# Minibinder variants against an integrating conjugative element protein

F78 was the only aromatic residue in the part of the target where this minibinder was modelled to sit. Around it lay a largely greasy surface (L63, L82, L90, L94, V95), bordered by the acidic pair E60 and E61, several glutamines, and a loop running through L67, P68 and K69 to P71. The target was an integrating conjugative element protein from Gammaproteobacteria, possibly one domain of it.

Target sequence: MPLHRSPPAWWPRPLAVGLLLVLLTGASQAETWVITDQAHPVTATGSSRVLLLDAQQHLEEQLTDALPKDPQQAQVAFQQLLQSPEGRRLQAELVKAQQDVTDAWSLGVEKIPAVVVDRQYVVYGEPDVPRALELIAKARRTR

The binder had 79 residues, and its first and third helices faced the target. In the starting design, helix 1 placed F13, V14 and I17 against F78, while W69 reached it from helix 3. R20 formed a salt bridge with the target's E61, and L76 rested on P71.

Starting design: MKKKKQKKLQVEFVALIAERLMKRHGGGTVPPSVEKKLRRLADRALEEIEDSDDDDADEELQEFVDDFWDIFLDFLKDN

Co-folded model of the target and the binder:
């Protein structure tokens, strides 16, 4: 019996290319996304949108670890959680986690950490966000 | 409908937690027959929620949660 290693059904195969360009319309401000997971920490993210690809797994682990060990008590606690404000917040976190995975796949991100500007410029393997942004800015000036 | 989409996400949320709870009590594995039963239950719940109105969607979600706990408690009796 294999462990839970299957990716979600919407998991596409990544392309084997380092720089991915995606043309966006309608955006008027520079937008920075940081795509990573807990095994690949990133520093100085500032106001960037952080997409943690393993957030759903960690949310699930935290919830099951927090439930009472006794099955009947766990059933009652889970039912109460599902109908509570905290449960609604956790469900919203799940939606965000699933959307973040979808958004990362739509860009064709092949490696992590990835720093993406305007859904168009990507730097891989640079966990210091300010430095990644400098690399992107330099590349944009020479093009 | 927005409420149906939310209830479908709740079914997925419950299904994910169910798998982890069973792995916790089953030593890290869940028998393929139990996994298949849970998947069929979740798929049926998603179909019934899609075919229902908003008020019935709450009832379908609750039925799924109750059915999951019945499966979980049976799983514990076998282990």
């Amino acid at each position: 019996m294999p462990l839970h290693r299957s990716p979600p059904a919407w998991w596409p195969r990544p392309l084997a290319v380092g720089l991915l360009l995606v043309l966006l319309t309608g955006a008027s401000q520079a937008e920075t996304w940081v795509i990573t997971d807990q095994a690949h920490p990133v520093t100085a993210t500032g106001s960037s949108r952080v997409l943690l690809l393993d957030a759903q797994q960690h949310l699930e682990e935290q919830l099951t670890d927090a439930l009472p060990k006794d099955p009947q008590q766990a059933q009652v606690a889970f039912q109460q959680l599902l109908q509570s404000p905290e449960g609604r917040r956790l469900q919203a976190e799940l939606v965000k986690a699933q959307q973040d995975v979808t958004d990362a796949w739509s860009l064709g991100v092949e490696k992590i950490p990835a720093v993406v500007v305007d859904r168009q410029y990507v730097v891989y393997g640079e966990p210091d966000v300010p430095r990644a942004l400098e690399l992107i800015a330099k590349a944009r000036r020479t093009r | 409908m927005k409420k149906k989409k939310q209830k479908k996400l709740q079914v997925e949320f419950v299904a994910l937690i169910a798998e982890r709870l069973m792995k916790r009590h089953g030593g890290g594995t869940v028998p393929p027959s139990v996994e298949k039963k849970l998947r069929r239950l979740a798929d049926r719940a998603l179909e019934e929620i899609e075919d229902s109105d908003d008020d019935d969607a709450d009832e379908e979600l609750q039925e799924f949660v109750d059915d999951f706990w019945d499966i979980f408690l049976d799983f514990l009796k076998d282990n």

Structures and binding changes alike came from a structure prediction model; nothing was tested in the lab. Each variant was compared with the running best, which changed only when a variant was predicted to bind better.

1. The first variant carried L76V, near the end of helix 3, where the leucine had rested on the target's P71. With L76V introduced, the predicted affinity of the binder for the target rose. V76 still touched P71, and the binder's F72 and L73 now met that proline as well. The smaller valine may have left room for these neighbours. L76V was carried forward into the running best.

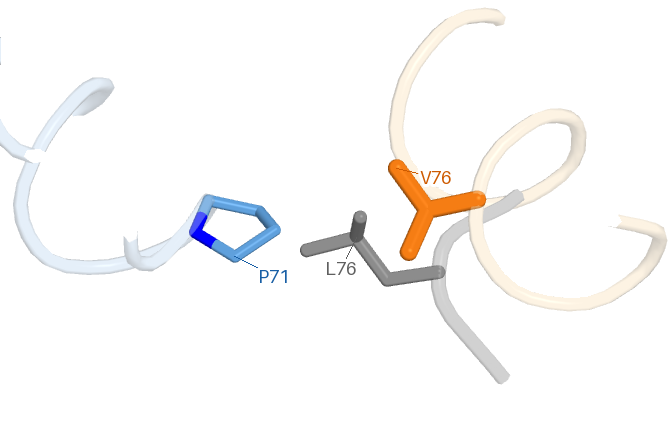
L76V beside the target's P71, with the old side chain in gray, the new one in orange and the target in blue. Each close-up shows one of several predicted models, with close polar atoms joined by dashes; the text goes by what most predictions agree on, which may be fewer bonds.

2. The next variant combined F13L/I17G/E19Q, all on helix 1. F13 had lain against L63, F78, Q91 and L94 of the target, I17 against E60, L63 and F78, and E19 had hydrogen-bonded to the target's W10. The predicted effect of F13L/I17G/E19Q on binding was negative. L13 now met only L82, G17 just grazed L63, T64 and F78, and Q19 held no steady contact. On helix 3, Q62 lost its hydrogen bond to Q79 and W69 its contact with A74. Glycine has no side chain to fill a greasy surface, which is a likely part of the loss, though the three replacements were not separated. The running best was unchanged.

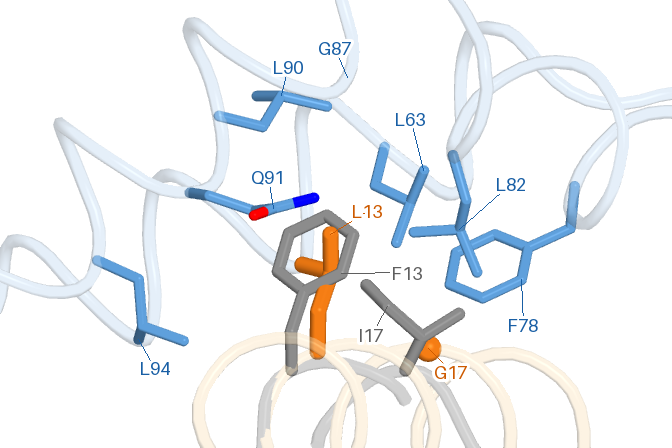
F13L and I17G near the target's L63, F78, L82, G87, L90, Q91 and L94.

3. K8R/E12T/L21F also fell on helix 1. K8 had grazed the target's L15, E12 had lightly touched P12, L15 and Q98, and L21 had sat against T64 and L67. Annotation for the binder: K8R/E12T/L21F was predicted to make it bind the target much worse. The model settled on no clear binding arrangement, so there were no new contacts to read, and nothing showed which replacement was responsible. The running best stayed as it was.

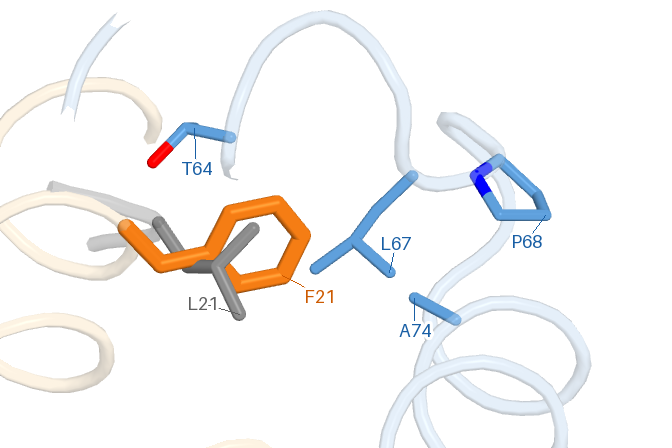
L21F near the target's T64, L67, P68 and A74.

4. This variant joined R20Y on helix 1 to V65Y/L73W on helix 3. R20 had touched E60, E61 and T64 and held the salt bridge with E61, V65 had only skimmed Q79 and L82, and L73 had rested on P71. With R20Y/V65Y/L73W introduced, the predicted affinity of the binder for the target fell. Y20 kept E60 and T64 but not the salt bridge. Y65 met L82, and W73 spread over P71, Q72 and Q75 with a hydrogen bond to Q75. Elsewhere Q10 lost Q91, L21 lost T64 and Q62 lost its bond to Q79, while R24 gained T64. Three bulky rings may have disturbed the neighbouring contacts more than they added. The running best was kept.

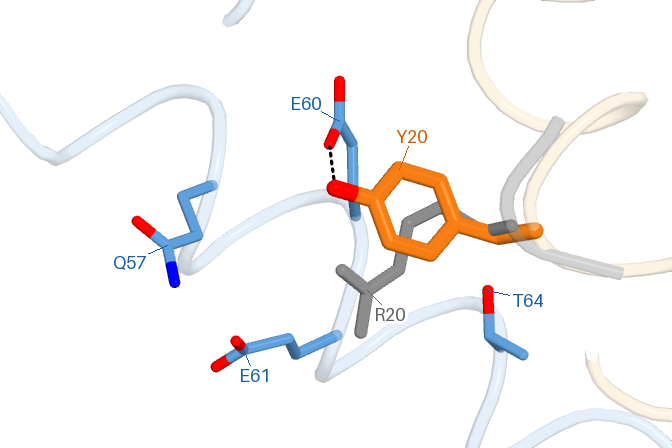
R20Y near the target's Q57, E60, E61 and T64.

5. F13L/V14L/W69F changed three of the residues around F78. F13 had covered L63, F78, Q91 and L94, V14 had touched F78 and L82, and W69 had lain on A74, Q75 and F78. The predicted effect of F13L/V14L/W69F on binding was strongly positive. The binder shifted on the target. L13 now met L63, L14 met F78, and F69 kept all three of the tryptophan's contacts. V65 gained F78 and Q79, and R24 gained T64, while I17 lost F78 and Q62 lost its bond to Q79. Smaller side chains at 13 and 69 may have allowed the shift, but the variant does not say which replacement mattered. All three joined L76V in the running best.

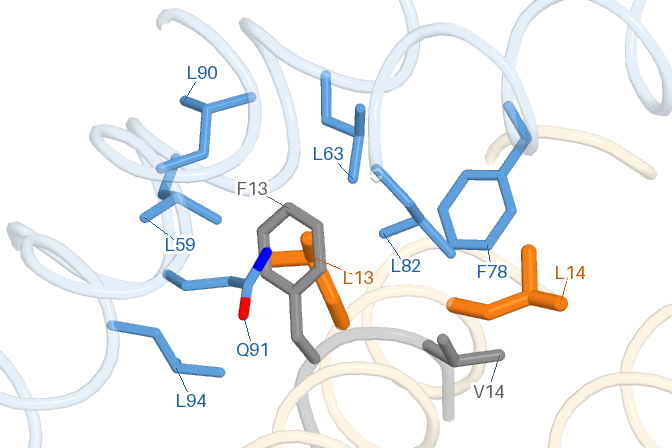
F13L and V14L near the target's L59, L63, F78, L82, L90, Q91 and L94.

6. L13E was a single replacement on helix 1, where the new leucine had sat against the target's L63. Annotation for the binder: L13E was predicted to make it bind the target much worse. No clear binding arrangement emerged. With nothing else changed, the loss belonged to this position, and the likely reason was a negative charge placed among greasy residues. L13 stayed in the running best.

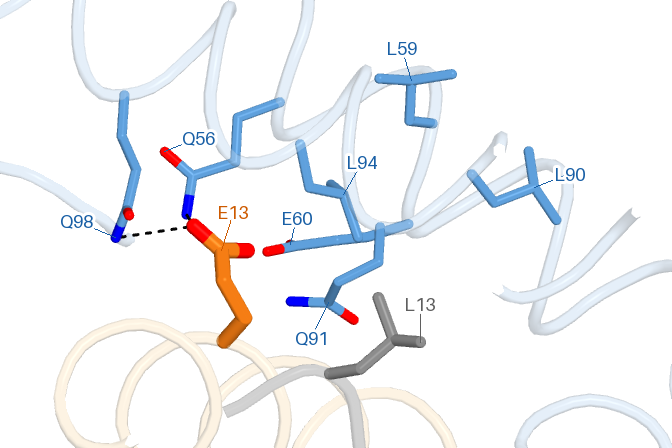
L13E near the target's Q56, L59, E60, L90, Q91, L94 and Q98.

7. L16V/V34L/V65F touched all three helices. L16 had covered Q56, L59 and E60, V34 on helix 2 had no steady contact with the target, and V65 had met F78 and Q79. With L16V/V34L/V65F introduced, the predicted affinity of the binder for the target fell sharply. V16 kept only E60, and L34 still touched nothing on the target. F65 added L82, L13 gained F78 and L73 gained Q72. Against that, E12 lost a hydrogen bond to Q98, D66 lost one to Q75, and R20 no longer lay against E61. Valine is smaller than leucine and may have covered too little at position 16, though the other replacements could have contributed. The running best did not change.

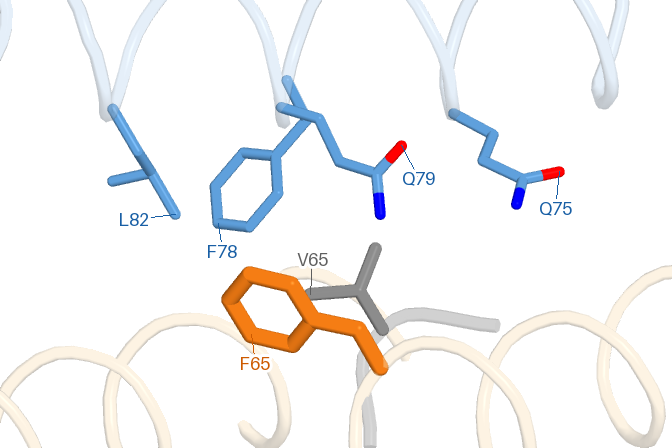
V65F near the target's Q75, F78, Q79 and L82.

8. Q6F/R24Q/F69L came next. Q6 had brushed Q91. R24, near the end of helix 1, had used its side chain to hydrogen-bond to the backbone of T64, L67 and P68, and had also lain against T64 and K69. F69 had covered A74, Q75 and F78. The predicted effect of Q6F/R24Q/F69L on binding was strongly negative. The model again gave no clear arrangement. Glutamine is shorter than arginine and uncharged, so lost anchoring at 24 is one plausible cause, but the variant cannot separate it from the other two. The running best was retained.

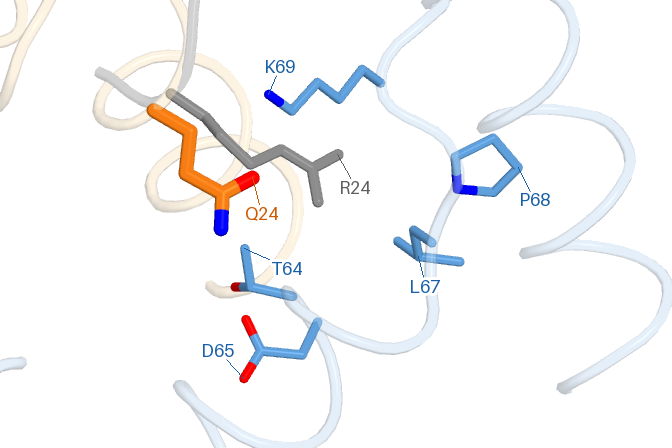
R24Q, laid onto the earlier design's pose, near the target's T64, D65, L67, P68 and K69.

9. L16I/R24Y/H25Y worked along helix 1 and into the loop after it. L16 had covered Q56, L59 and E60, R24 had made its three bonds to the target's backbone, and H25 had rested on K69. Annotation for the binder: L16I/R24Y/H25Y was predicted to make it bind the target much worse. The binder shifted, leaving I16 against Q98 and Y24 against T64 alone. Y25 reached L67, K69, P71 and A74 and hydrogen-bonded to the backbone of P68. I17 gained F78 and L73 gained Q72, but L9 lost V95, E12 lost its bond to Q98 and L13 lost L63. Tyrosine lacks arginine's charge and length, which may explain the lost bonds at 24. The running best carried on unchanged.

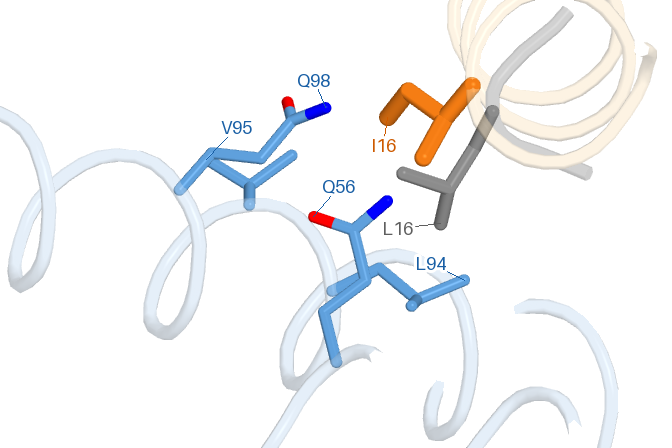
L16I, with the old binder laid onto the new pose, near the target's Q56, L94, V95 and Q98.

10. L16R/I17K/F72S replaced three greasy residues with charged or polar ones. L16 had covered Q56, L59 and E60, I17 had met E60 and L63, and F72 on helix 3 had rested on P71. With L16R/I17K/F72S introduced, the predicted affinity of the binder for the target fell sharply. There was no clear arrangement to inspect. Lost greasy contact is the likely reason, with the share of each replacement unknown. The running best remained in place.

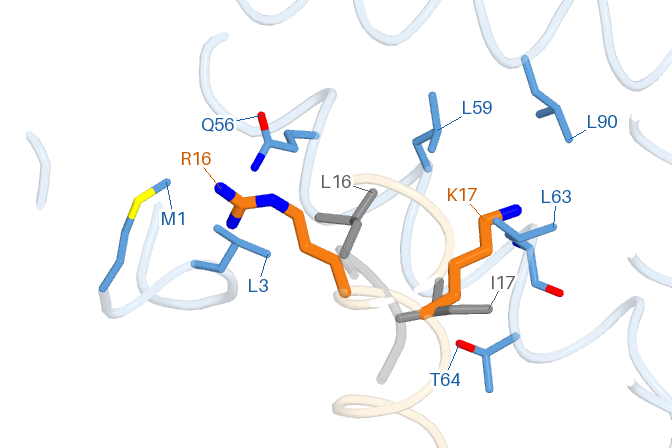
I17K and L16R, laid onto the earlier design's pose, near the target's M1, L3, Q56, L59, L63, T64 and L90.

11. Q10S/R39S/Q62M put one replacement on each helix. Q10 had touched L82 and Q91, R39 had no steady contact with the target, and Q62 had grazed Q79. The predicted effect of Q10S/R39S/Q62M on binding was neutral. S10 kept L82 and hydrogen-bonded to Q91, and the backbone of Q6 formed a second bond to Q91. M62 lightly touched Q79, L82 and Q83, S39 stayed clear of the target, L16 gained L94, and R20 lost its packing against E61. Small gains and losses may have cancelled out. None of the three was carried forward.

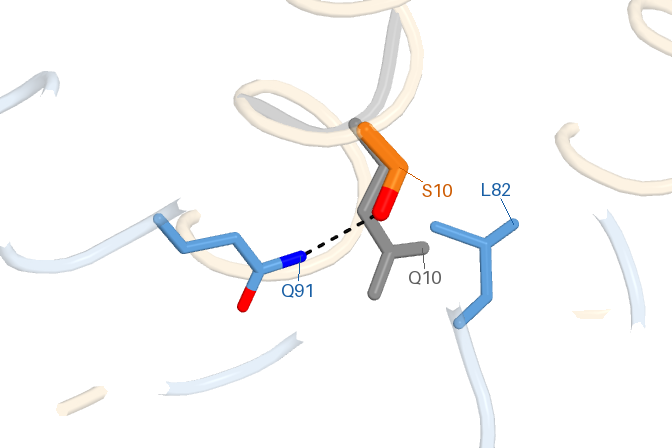
Q10S near the target's L82 and Q91.

12. A45G was a single replacement on helix 2, at a position with no steady contact with the target. Annotation for the binder: A45G was predicted to make it bind the target no differently. G45 made no contact either, which fits a position away from the interface. The running best kept A45.

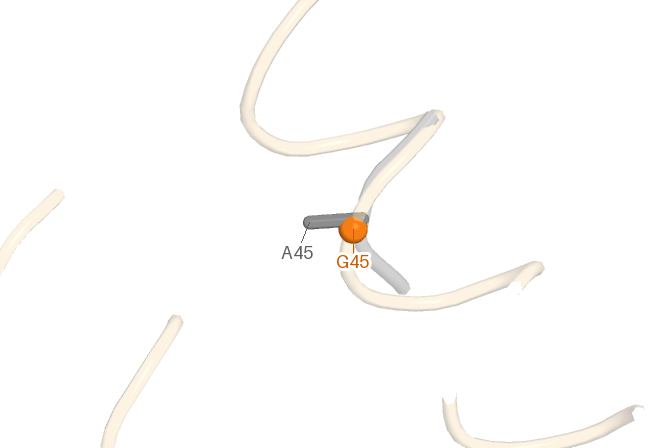
A45G on helix 2, with no target residue close enough to be drawn.

13. R20A tested the arginine on helix 1 by itself. R20 had touched E60, E61 and T64, with salt bridges to both glutamates. With R20A introduced, the predicted affinity of the binder for the target held steady. A20 still touched E60 and T64, but the salt bridges were gone. The charge pairing therefore seemed to add little in the model, however convincing it looked. R20 stayed in the running best.

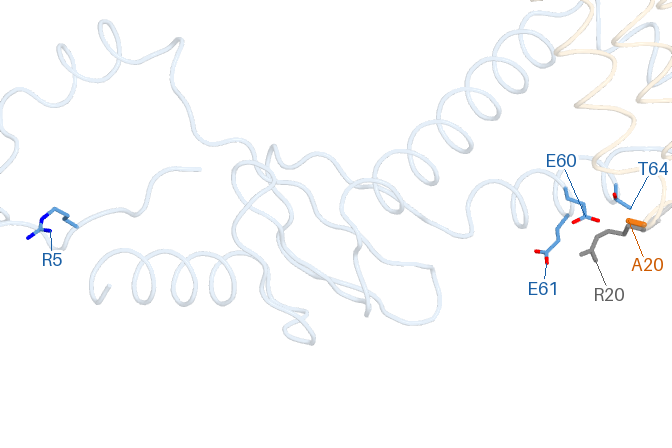
R20A near the target's R5, E60, E61 and T64.

14. Q10D/P32E/V34L paired one interface position with two on helix 2. Q10 had touched L82 and Q91, while P32 and V34 had no steady contact with the target. The predicted effect of Q10D/P32E/V34L on binding was positive. D10 kept L82 and hydrogen-bonded to Q91, the backbone of Q6 also bonded to Q91, and L13 gained L90. E32 and L34 still touched nothing on the target. The polar pairing of D10 with Q91 may have helped, but S10 had made a similar bond without a predicted gain, so the cause stayed open. All three replacements entered the running best.

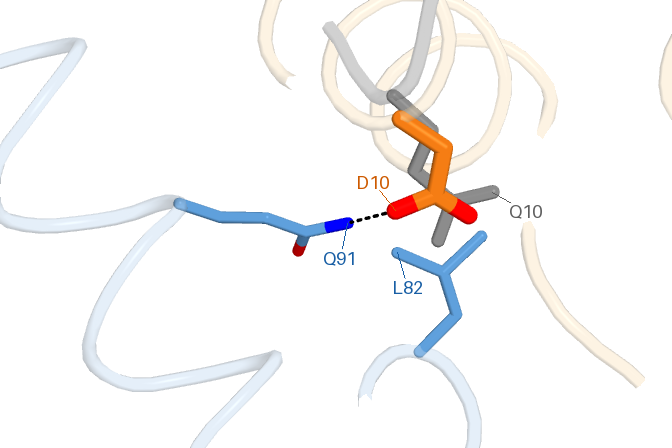
Q10D near the target's L82 and Q91.

15. D10K changed only the new aspartate, which had touched L82 and hydrogen-bonded to Q91. Annotation for the binder: D10K was predicted to make it bind the target worse. K10 lay against L82 and Q91 but made no hydrogen bond, and the backbone bond from Q6 to Q91 disappeared too. Losing those polar links is the likely reason. D10 was kept in the running best.

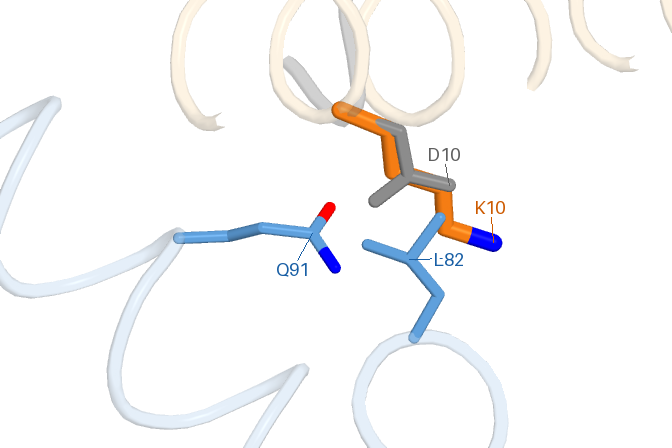
D10K near the target's L82 and Q91.

16. L16R/R20N/D66H changed two positions on helix 1 and one on helix 3. L16 had covered Q56, L59 and E60, R20 had held its salt bridges to E60 and E61, and D66 had hydrogen-bonded to Q75. With L16R/R20N/D66H introduced, the predicted affinity of the binder for the target fell sharply. R16 formed a salt bridge with E60 but lost Q56 and L59. N20 met only T64, and H66 merely grazed Q75. L9 lost V95, E12 lost its bond to Q98 and L13 lost L90. The new charge pair probably did not repay the lost greasy contact, though the three replacements came together. The running best stood.

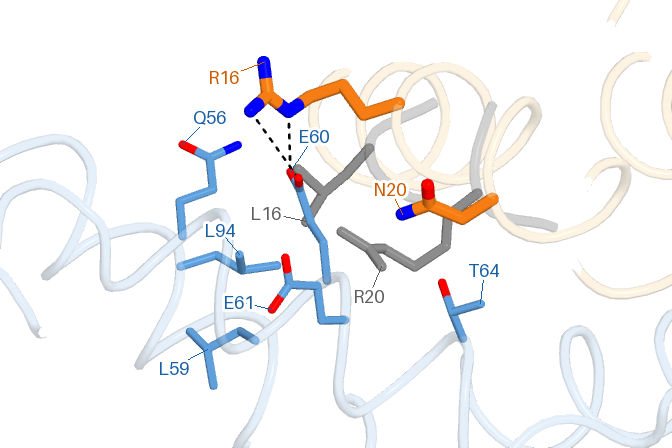
L16R and R20N near the target's Q56, L59, E60, E61, T64 and L94.

The overall best was therefore the variant from the fourteenth trial, carrying L76V, F13L/V14L/W69F and Q10D/P32E/V34L. It was predicted to bind far better than the starting design.

Best design: MKKKKQKKLDVELLALIAERLMKRHGGGTVPESLEKKLRRLADRALEEIEDSDDDDADEELQEFVDDFFDIFLDFVKDN

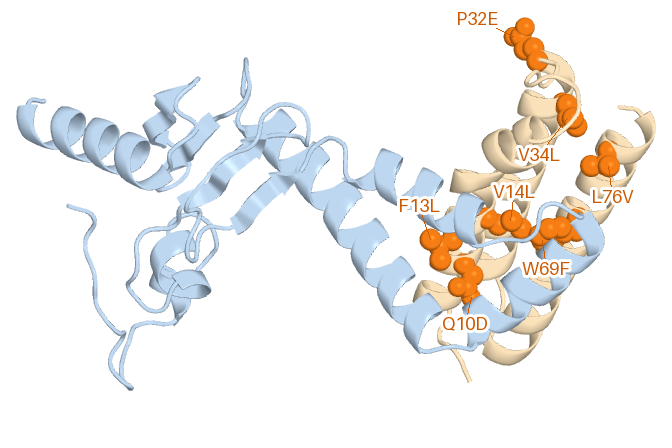
The whole final complex, with the target in pale blue, the binder in pale orange and the side chains that differ from the start as orange spheres.

What this target wants from a binder, as far as the predictions went, was a greasy face on helix 1 with polar contacts around it. Position 13 favored leucine, and glutamate there was clearly disfavored. Leucine at 16 and isoleucine at 17 looked worth keeping: valine, isoleucine and arginine at 16, and glycine and lysine at 17, appeared only in losing variants, though always with other replacements.

Position 10 favored a side chain that could hydrogen-bond to Q91. Aspartate was preferred to lysine there, while its advantage over glutamine was never isolated. Arginine at 24, bonded to the backbone of the T64 to P68 stretch, also looked worth keeping, since glutamine and tyrosine appeared there only in losing mixtures. The salt bridges from R20 looked dispensable, because alanine did as well.

On helix 3, the predictions favored phenylalanine at 69, beside F78, and a small valine at 76, beside P71. Larger rings at 65 came only with losses, again in company. Helix 2 made no steady contact with the target, so changes there offered no direct route to a better interface. The main things to avoid were charge within the greasy centre and trading good greasy cover for a single new salt bridge.